The target is a DUF2508 domain-containing protein from Bacillota.

Target sequence: MNKRKQNKYSMLTEGEKLLLAIQEIQTRLICARQGFEAATDEALVDSYIFEITALQKKYDFFLKTAKEMGLTMPFRKIG

Starting antibody Fv, with heavy (H:) and light (L:) chains each numbered sequentially: VH: QVQLQESGPGLVKPSETLSLTCTVSGFSVSSYNLHWVRQAPGKGLEWLGVIYLRGRTIYNTPFTSRLTISVDTSKNQFSLKLSSVTAADTAVYYCARGSGNILYHWGQGTLVTVSS VL: EIVLTQSPDFQSVTPKEKVTITCRASQSVMSFLHWYQQKPDQSPKLLIKHVSQLLSGIPSRFSGSGSGTDFTLTINSLEAEDAATYYCQQTWTLLTTFGQGTKLEIK

The two are predicted to dock like this:
Amino acid sequence: MNKRKQNKYSMLTEGEKLLLAIQEIQTRLICARQGFEAATDEALVDSYIFEITALQKKYDFFLKTAKEMGLTMPFRKIG
Amino acid sequence: QVQLQESGPGLVKPSETLSLTCTVSGFSVSSYNLHWVRQAPGKGLEWLGVIYLRGRTIYNTPFTSRLTISVDTSKNQFSLKLSSVTAADTAVYYCARGSGNILYHWGQGTLVTVSS
Amino acid sequence: EIVLTQSPDFQSVTPKEKVTITCRASQSVMSFLHWYQQKPDQSPKLLIKHVSQLLSGIPSRFSGSGSGTDFTLTINSLEAEDAATYYCQQTWTLLTTFGQGTKLEIK
């Protein structure tokens, strides 16, 4: 993160930082699931299952945290 | 030509183990994600679980203690075992080939009745 | 667990009518929502993947739309052969789930 992005990030509330983290995880999950659907190599399929599992656990935790803070999640359209 | 065909006993006694085999052709069981789905008479589809290429399995939550999915690469088959069955396990059982968890190819289904 | 709720459970329809079936997810599944058709005494058949992508050989009268939690399957001019039960499926989680089904019958 360059200095301009770091300065902008440091001015965000903890709730805003959490919502940005959730959006980033959503993007990674979308990419990982698309790769999982296309994968035909044994090791690659297994790698995607691990990645999706880890990302989903983090996503679930952050969604729970956001709900406890009373945050509303901005909708992000995929596709 | 991709084909899947379920086989096994049509009648199973309560408390026993339901055992089914899916014989496939047109692809290797070692190269795709392989699923079992069931459908009770007059009801909807219920996903049971999957075996992935490295033998990792994921089972639907209600079945984690009773369900085993396995592969026999030498026979190009994969199988389902569901232990301690009751009448609630009466259903048509489908095997299916997935790309990820999207089910592109299905077997014809086989009815298994659990009855005394 | 992500629950998918379809509406209606059952619909009696006339040929050439437009038919709309909905699927609502208990939480966002983004666009990881797929549709299957099951004709009487047949295995399910994948119709549409990722909301709106028709599989090869599926007639263009079928279409899908939606995102997030609300999804729609549309049959623009129903044909008699479309009498079937339709299921939505989410693959957003590794524990994939199906909707309860919507049965279409011809009047």

All structures and binding effects described here are computed predictions, not measurements.

## Candidate 1: L:W92Y

The mutation L:W92Y, in CDR-L3, gives a poorer predicted binder than the starting design. L:Trp92 lies against the target's Leu29, Ile30, Arg33 and Tyr59 (target residues carry no prefix), and its backbone hydrogen-bonds to Arg33. The tyrosine cannot be placed reliably, so its contacts are unknown. Its smaller ring probably covers this largely nonpolar patch less well than an indole. The starting design remains the incumbent, the best so far.

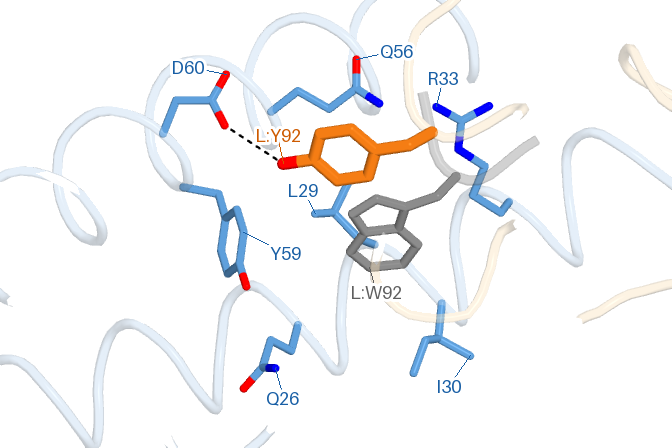
L:W92Y is shown near Leu29, Ile30, Arg33 and Tyr59, with the old side chain gray, the new one orange and target residues blue. Dashes in these pictures mark polar contacts in a single prediction; a bond that most other predictions lack is treated as absent in the text.

## Candidate 2: H:R54H

In CDR-H2, H:R54H leaves predicted binding about the same. H:Arg54 touches Glu42 and forms a salt bridge with Asp46. Histidine gives up Glu42 but holds Asp46 through a hydrogen bond, while H:Leu53 picks up Thr40. This acidic patch apparently does not require a full positive charge at position 54. A tie leaves the incumbent in place.

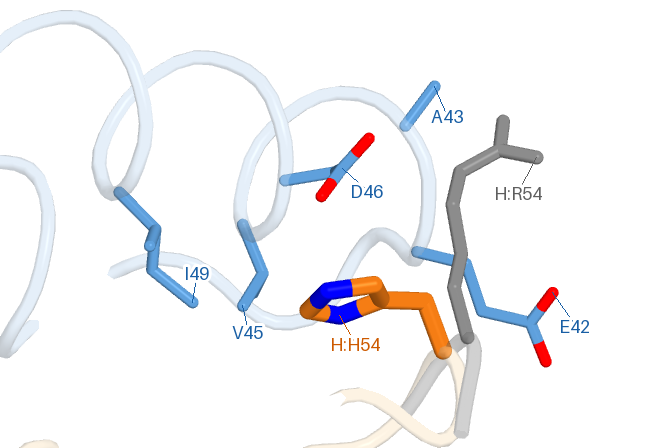
H:R54H is shown beside Glu42, Val45 and Asp46.

## Candidate 3: L:F32H and L:W92M

With L:F32H and L:W92M together, the antibody is expected to be a much weaker binder. In the incumbent, L:Phe32 of CDR-L1 and L:Trp92 both rest on Ile30 and Arg33, and the tryptophan also reaches Leu29 and Tyr59. The positions of both replacements are uncertain. Losing broad aromatic surfaces over the same stretch of helix is a plausible cause, although the cost cannot be divided between the mutations.

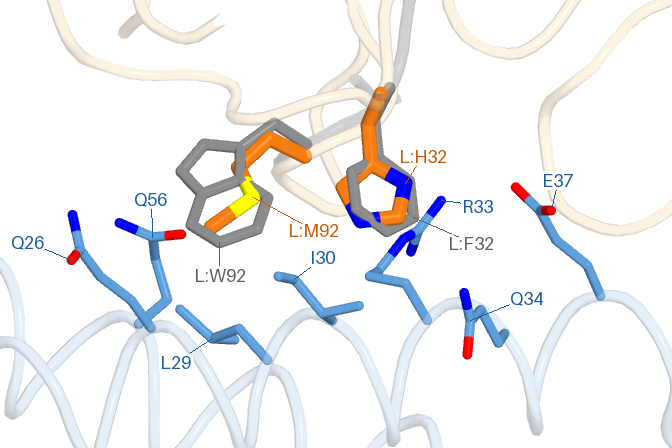
L:F32H and L:W92M are drawn with Leu29, Ile30, Arg33 and Gln34.

## Candidate 4: L:L94R

L:L94R, in CDR-L3, is predicted to be harmful. The leucine sits against Phe36 and Ile52, both hydrophobic. No dependable placement emerges for the arginine, but a long, charged side chain is likely a poor match for partners that cannot replace the water around its charge.

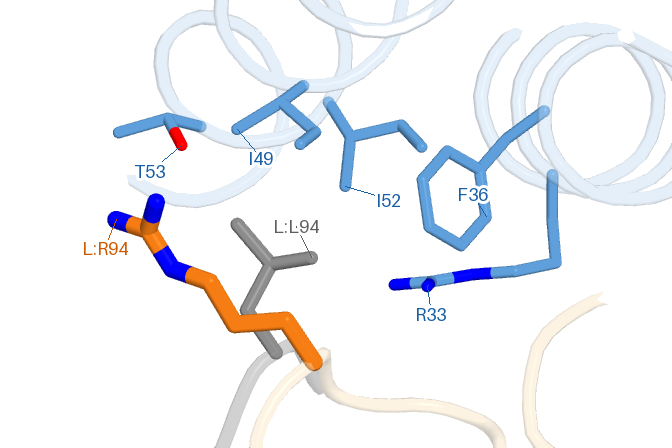
L:L94R appears near Phe36, Ile49 and Ile52.

## Candidate 5: H:L53V

Shortening a CDR-H2 side chain with H:L53V is predicted to be harmless, with no clear benefit. Leucine contacts Glu42, and valine contacts both Glu42 and Val45. Elsewhere, L:Met30 loses Ile78. Either aliphatic side chain seems to fit here, and the incumbent keeps its leucine.

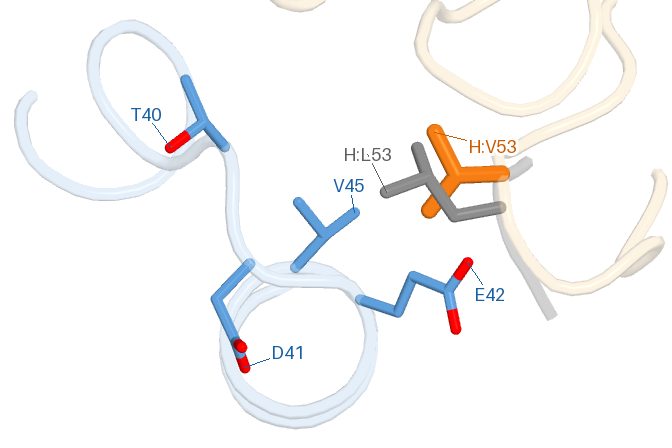
H:L53V is shown with Thr40, Asp41, Glu42 and Val45.

## Candidate 6: H:R54S

H:R54S yields a better predicted binder and becomes the incumbent. Serine trades the salt bridge to Asp46 for a hydrogen bond and stays in contact with Glu42. Its neighbours gain partners, with H:Tyr52 reaching Val45 and H:Leu53 reaching Thr40, although L:Trp92 loses Tyr59.

Histidine also hydrogen-bonds to Asp46 without any predicted gain, so that bond alone is not the explanation. A small polar residue may let the loop settle more closely against the target while still satisfying the carboxylate.

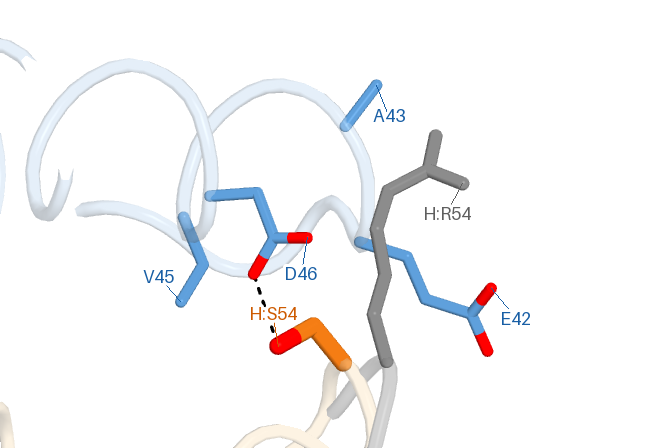
H:R54S is drawn beside Glu42, Val45 and Asp46.

## Candidate 7: H:S99G

In CDR-H3, H:S99G makes no appreciable difference to predicted binding. The incumbent's serine only grazes Glu37, as does the glycine, which suggests that this side chain contributes little. A backbone hydrogen bond from L:Thr91 to Arg33 and the contact between L:Trp92 and Tyr59 reappear without changing the outcome. The mutation is not kept.

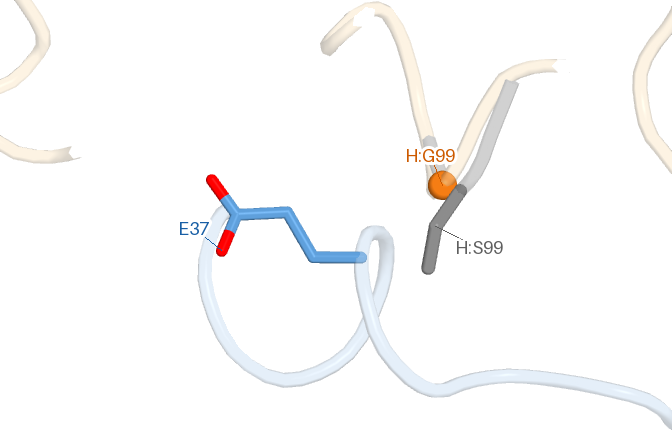
H:S99G is shown next to Glu37.

## Candidate 8: L:T93E

L:T93E, in CDR-L3, is expected neither to help nor to hurt. Threonine makes only glancing contact with Arg33 and Gln56. Glutamate brings its negative charge near Asp60, normally an unfavorable pairing, while L:Leu94 gains Ile49. The repulsion may be weak at this position or offset by the new contact. Threonine stays.

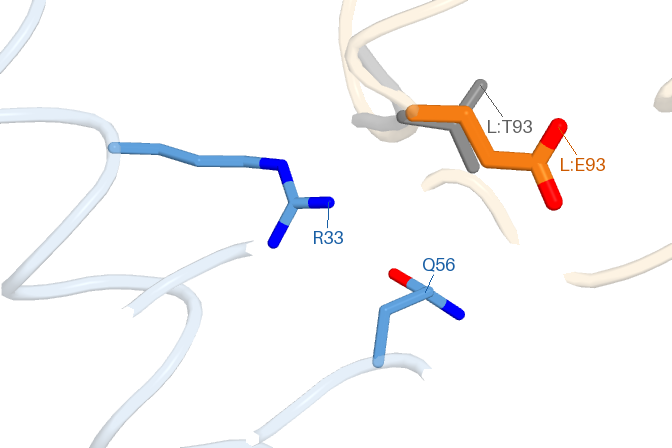
L:T93E appears with Arg33 and Gln56.

## Candidate 9: H:L53H

The candidate carrying H:L53H is a poorer predicted binder. In the incumbent, H:Leu53 spans Thr40, Asp41, Glu42 and Val45, where a target loop runs into a helix. Histidine keeps only Glu42 and Val45. In addition, H:Ser54 loses Glu42 and L:Met30 loses Gln26. Since valine is tolerated in the starting design with the same partners as this histidine, the trouble may lie in the flat, polar ring more than in the missing loop contacts.

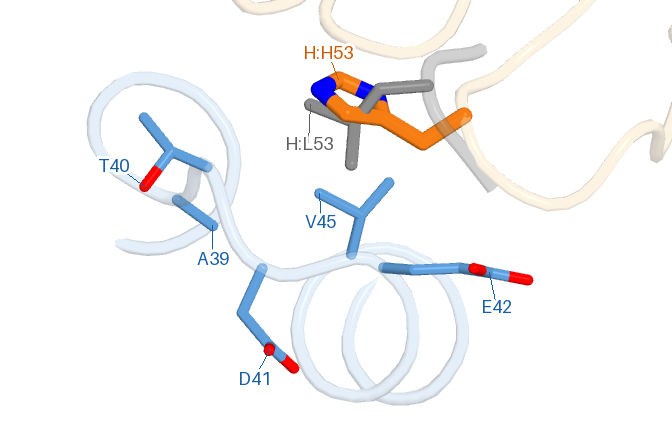
H:L53H is drawn with Thr40, Asp41, Glu42 and Val45.

## Candidate 10: L:H50K

Predicted binding is essentially unchanged by L:H50K in CDR-L2. The histidine's hydrogen bond to Glu37 becomes a salt bridge from lysine. Pairing charges costs hydration and side-chain freedom, which may cancel the added attraction. Either partner appears to suit Glu37, and histidine is retained.

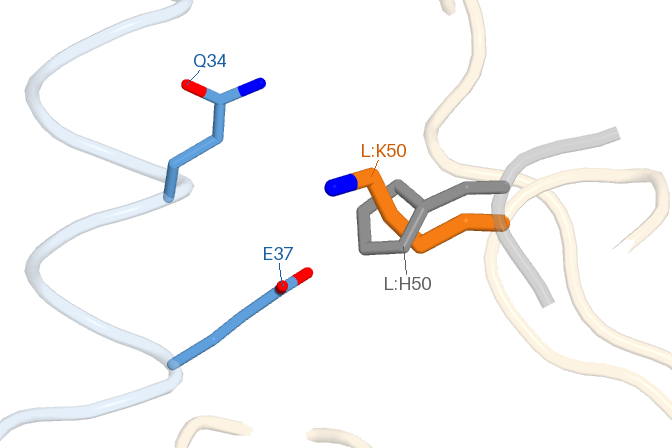
L:H50K is shown near Gln34 and Glu37.

## Candidate 11: H:N33Q

H:N33Q, in CDR-H1, is predicted to be neutral. Asparagine just brushes Phe36, and the longer glutamine brushes Val45 instead. L:Trp92 regains Tyr59, while H:Tyr52 loses Val45 and H:Ser54 loses Glu42. Neither amide seems to engage the target enough to matter, and the incumbent stands.

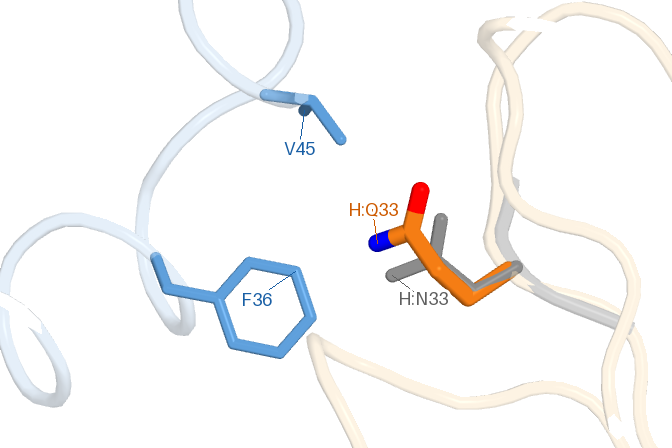
H:N33Q appears with Phe36 and Val45.

## Candidate 12: H:N101Q

H:N101Q, in CDR-H3, is expected to help, and it joins H:R54S in the incumbent. Asparagine scarcely reaches Phe36, whereas glutamine lies against that residue and hydrogen-bonds to Arg33. The extra methylene plausibly supplies both the reach and some nonpolar surface.

The surroundings also shift. The backbone hydrogen bond to Arg33 passes from L:Trp92 to L:Thr91, and L:Trp92 regains Tyr59. Meanwhile H:Ile102 loses Glu37 and L:Leu94 loses Phe36, so the predicted gain is a net effect.

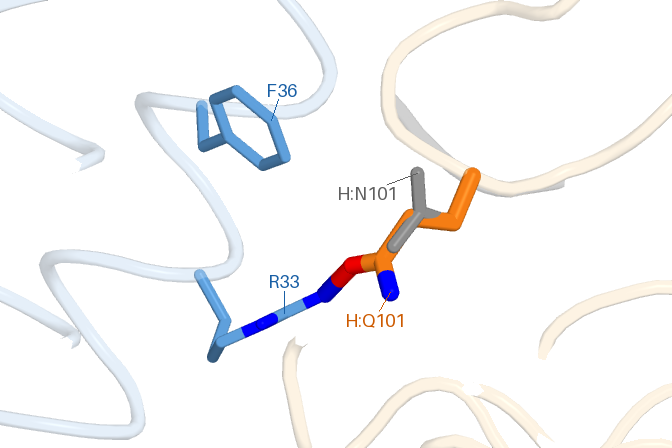
H:N101Q is shown beside Arg33 and Phe36.

## Candidate 13: H:L53H with H:Gln101 present

On the updated incumbent, H:L53H is again expected to hurt. Leucine contacts Thr40, Glu42 and Val45. Histidine keeps Glu42 and Val45 and hydrogen-bonds to the backbone of Thr40. That bond apparently does not make up for replacing an aliphatic side chain, perhaps because both partners must give up bonds to water to form it.

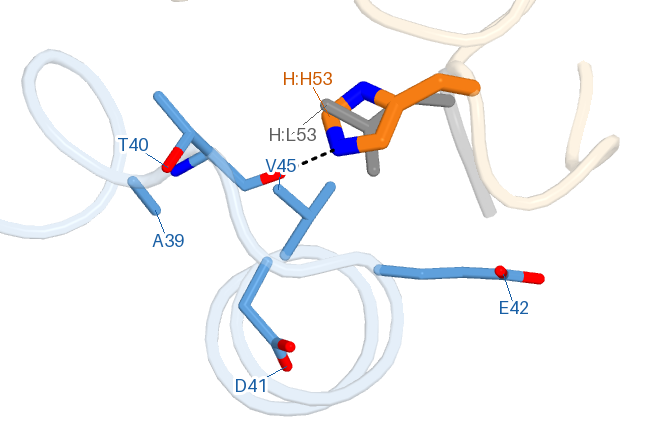
H:L53H is drawn near Ala39, Thr40, Glu42 and Val45.

## Candidate 14: L:T91Y

With L:T91Y in CDR-L3, the design is expected to be a weaker binder. Tyrosine preserves the backbone hydrogen bond to Arg33 and adds contact with Glu37, and L:Leu94 regains Phe36. However, L:His50 loses its hydrogen bond to Glu37, H:Gln101 loses Phe36, and L:Trp92 loses Tyr59. The bulky ring probably makes room for itself at its neighbours' expense, and it is not carried forward.

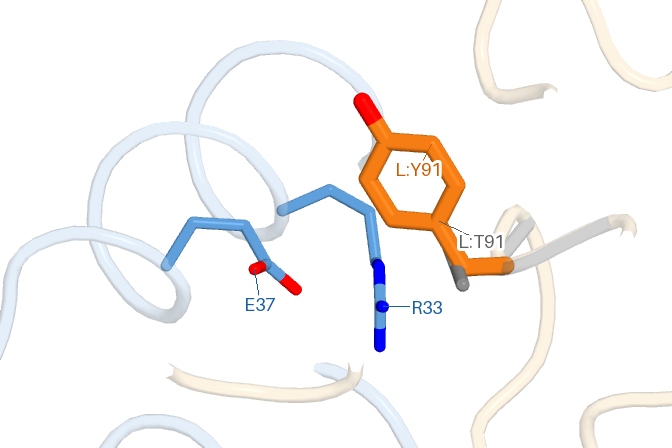
L:T91Y is shown with Arg33 and Glu37.

## Candidate 15: H:Y52A and L:S28L

Combining H:Y52A in CDR-H2 with L:S28L in CDR-L1 gives a better predicted binder, and both are kept. H:Tyr52 lies against Phe36, Val45 and Ile49, whereas alanine only skims Val45 and Ile49. L:Ser28 has no consistent partner, whereas leucine meets Phe75 in a loop near the target's C-terminus.

Elsewhere, H:Ile58 gains Ile49, H:Ile102 regains Glu37 and L:Met30 gains Ile78, while H:Ser99 loses a hydrogen bond to the Glu37 backbone. The leucine may extend the hydrophobic interface, and the alanine may let neighbours approach. Neither mutation is tested alone, so the alanine could be helpful, neutral or a cost that the leucine outweighs.

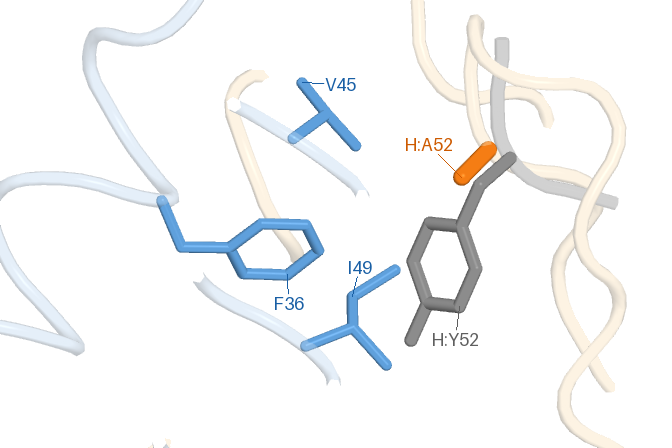
H:Y52A is drawn with Phe36, Val45 and Ile49.

## The final design

Candidate 15 ranks highest in the series. It carries H:Y52A, H:R54S, H:N101Q and L:S28L, has a confidently modelled interface, and is expected to be a much stronger binder than the starting design.

Final sequence: VH: QVQLQESGPGLVKPSETLSLTCTVSGFSVSSYNLHWVRQAPGKGLEWLGVIALSGRTIYNTPFTSRLTISVDTSKNQFSLKLSSVTAADTAVYYCARGSGQILYHWGQGTLVTVSS VL: EIVLTQSPDFQSVTPKEKVTITCRASQLVMSFLHWYQQKPDQSPKLLIKHVSQLLSGIPSRFSGSGSGTDFTLTINSLEAEDAATYYCQQTWTLLTTFGQGTKLEIK

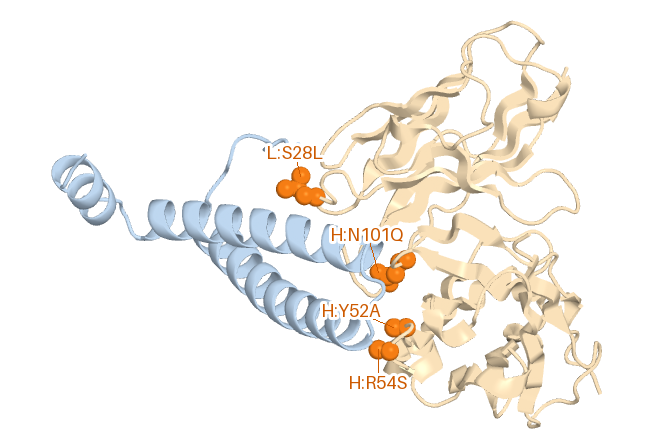
The whole final complex shows the target in pale blue and the binder in pale orange, with side chains that differ from the start as orange spheres.

## What this target wants from a binder

Along the helix bearing Leu29, Ile30 and Arg33, the predictions favor large aromatic side chains: tryptophan at L:92, accompanied by L:Phe32, whose separate contribution is untested. They favor glutamine over asparagine at H:101, where it reaches both Arg33 and Phe36, and the compact threonine over tyrosine at L:91. Glu37 accepts either histidine or lysine at L:50.

Around Glu42 and Asp46, the preferred combination is an aliphatic residue at H:53 and a small hydrogen-bonding residue at H:54, with the unvaried H:Arg56 supplying a salt bridge. Hydrophobic contacts complete the modelled interface, with L:Leu94 on Ile52, H:Ile58 on Ile49, L:Met30 on Ile78 and L:Leu28 on Phe75. Leucine at L:28 is supported only together with alanine at H:52.

The predictions argue against a smaller ring at L:92, arginine at L:94, histidine at H:53 and a bulky ring at L:91. Overall, they favor side chains whose size and polarity fit the local surface, and an added hydrogen bond or salt bridge is not enough by itself.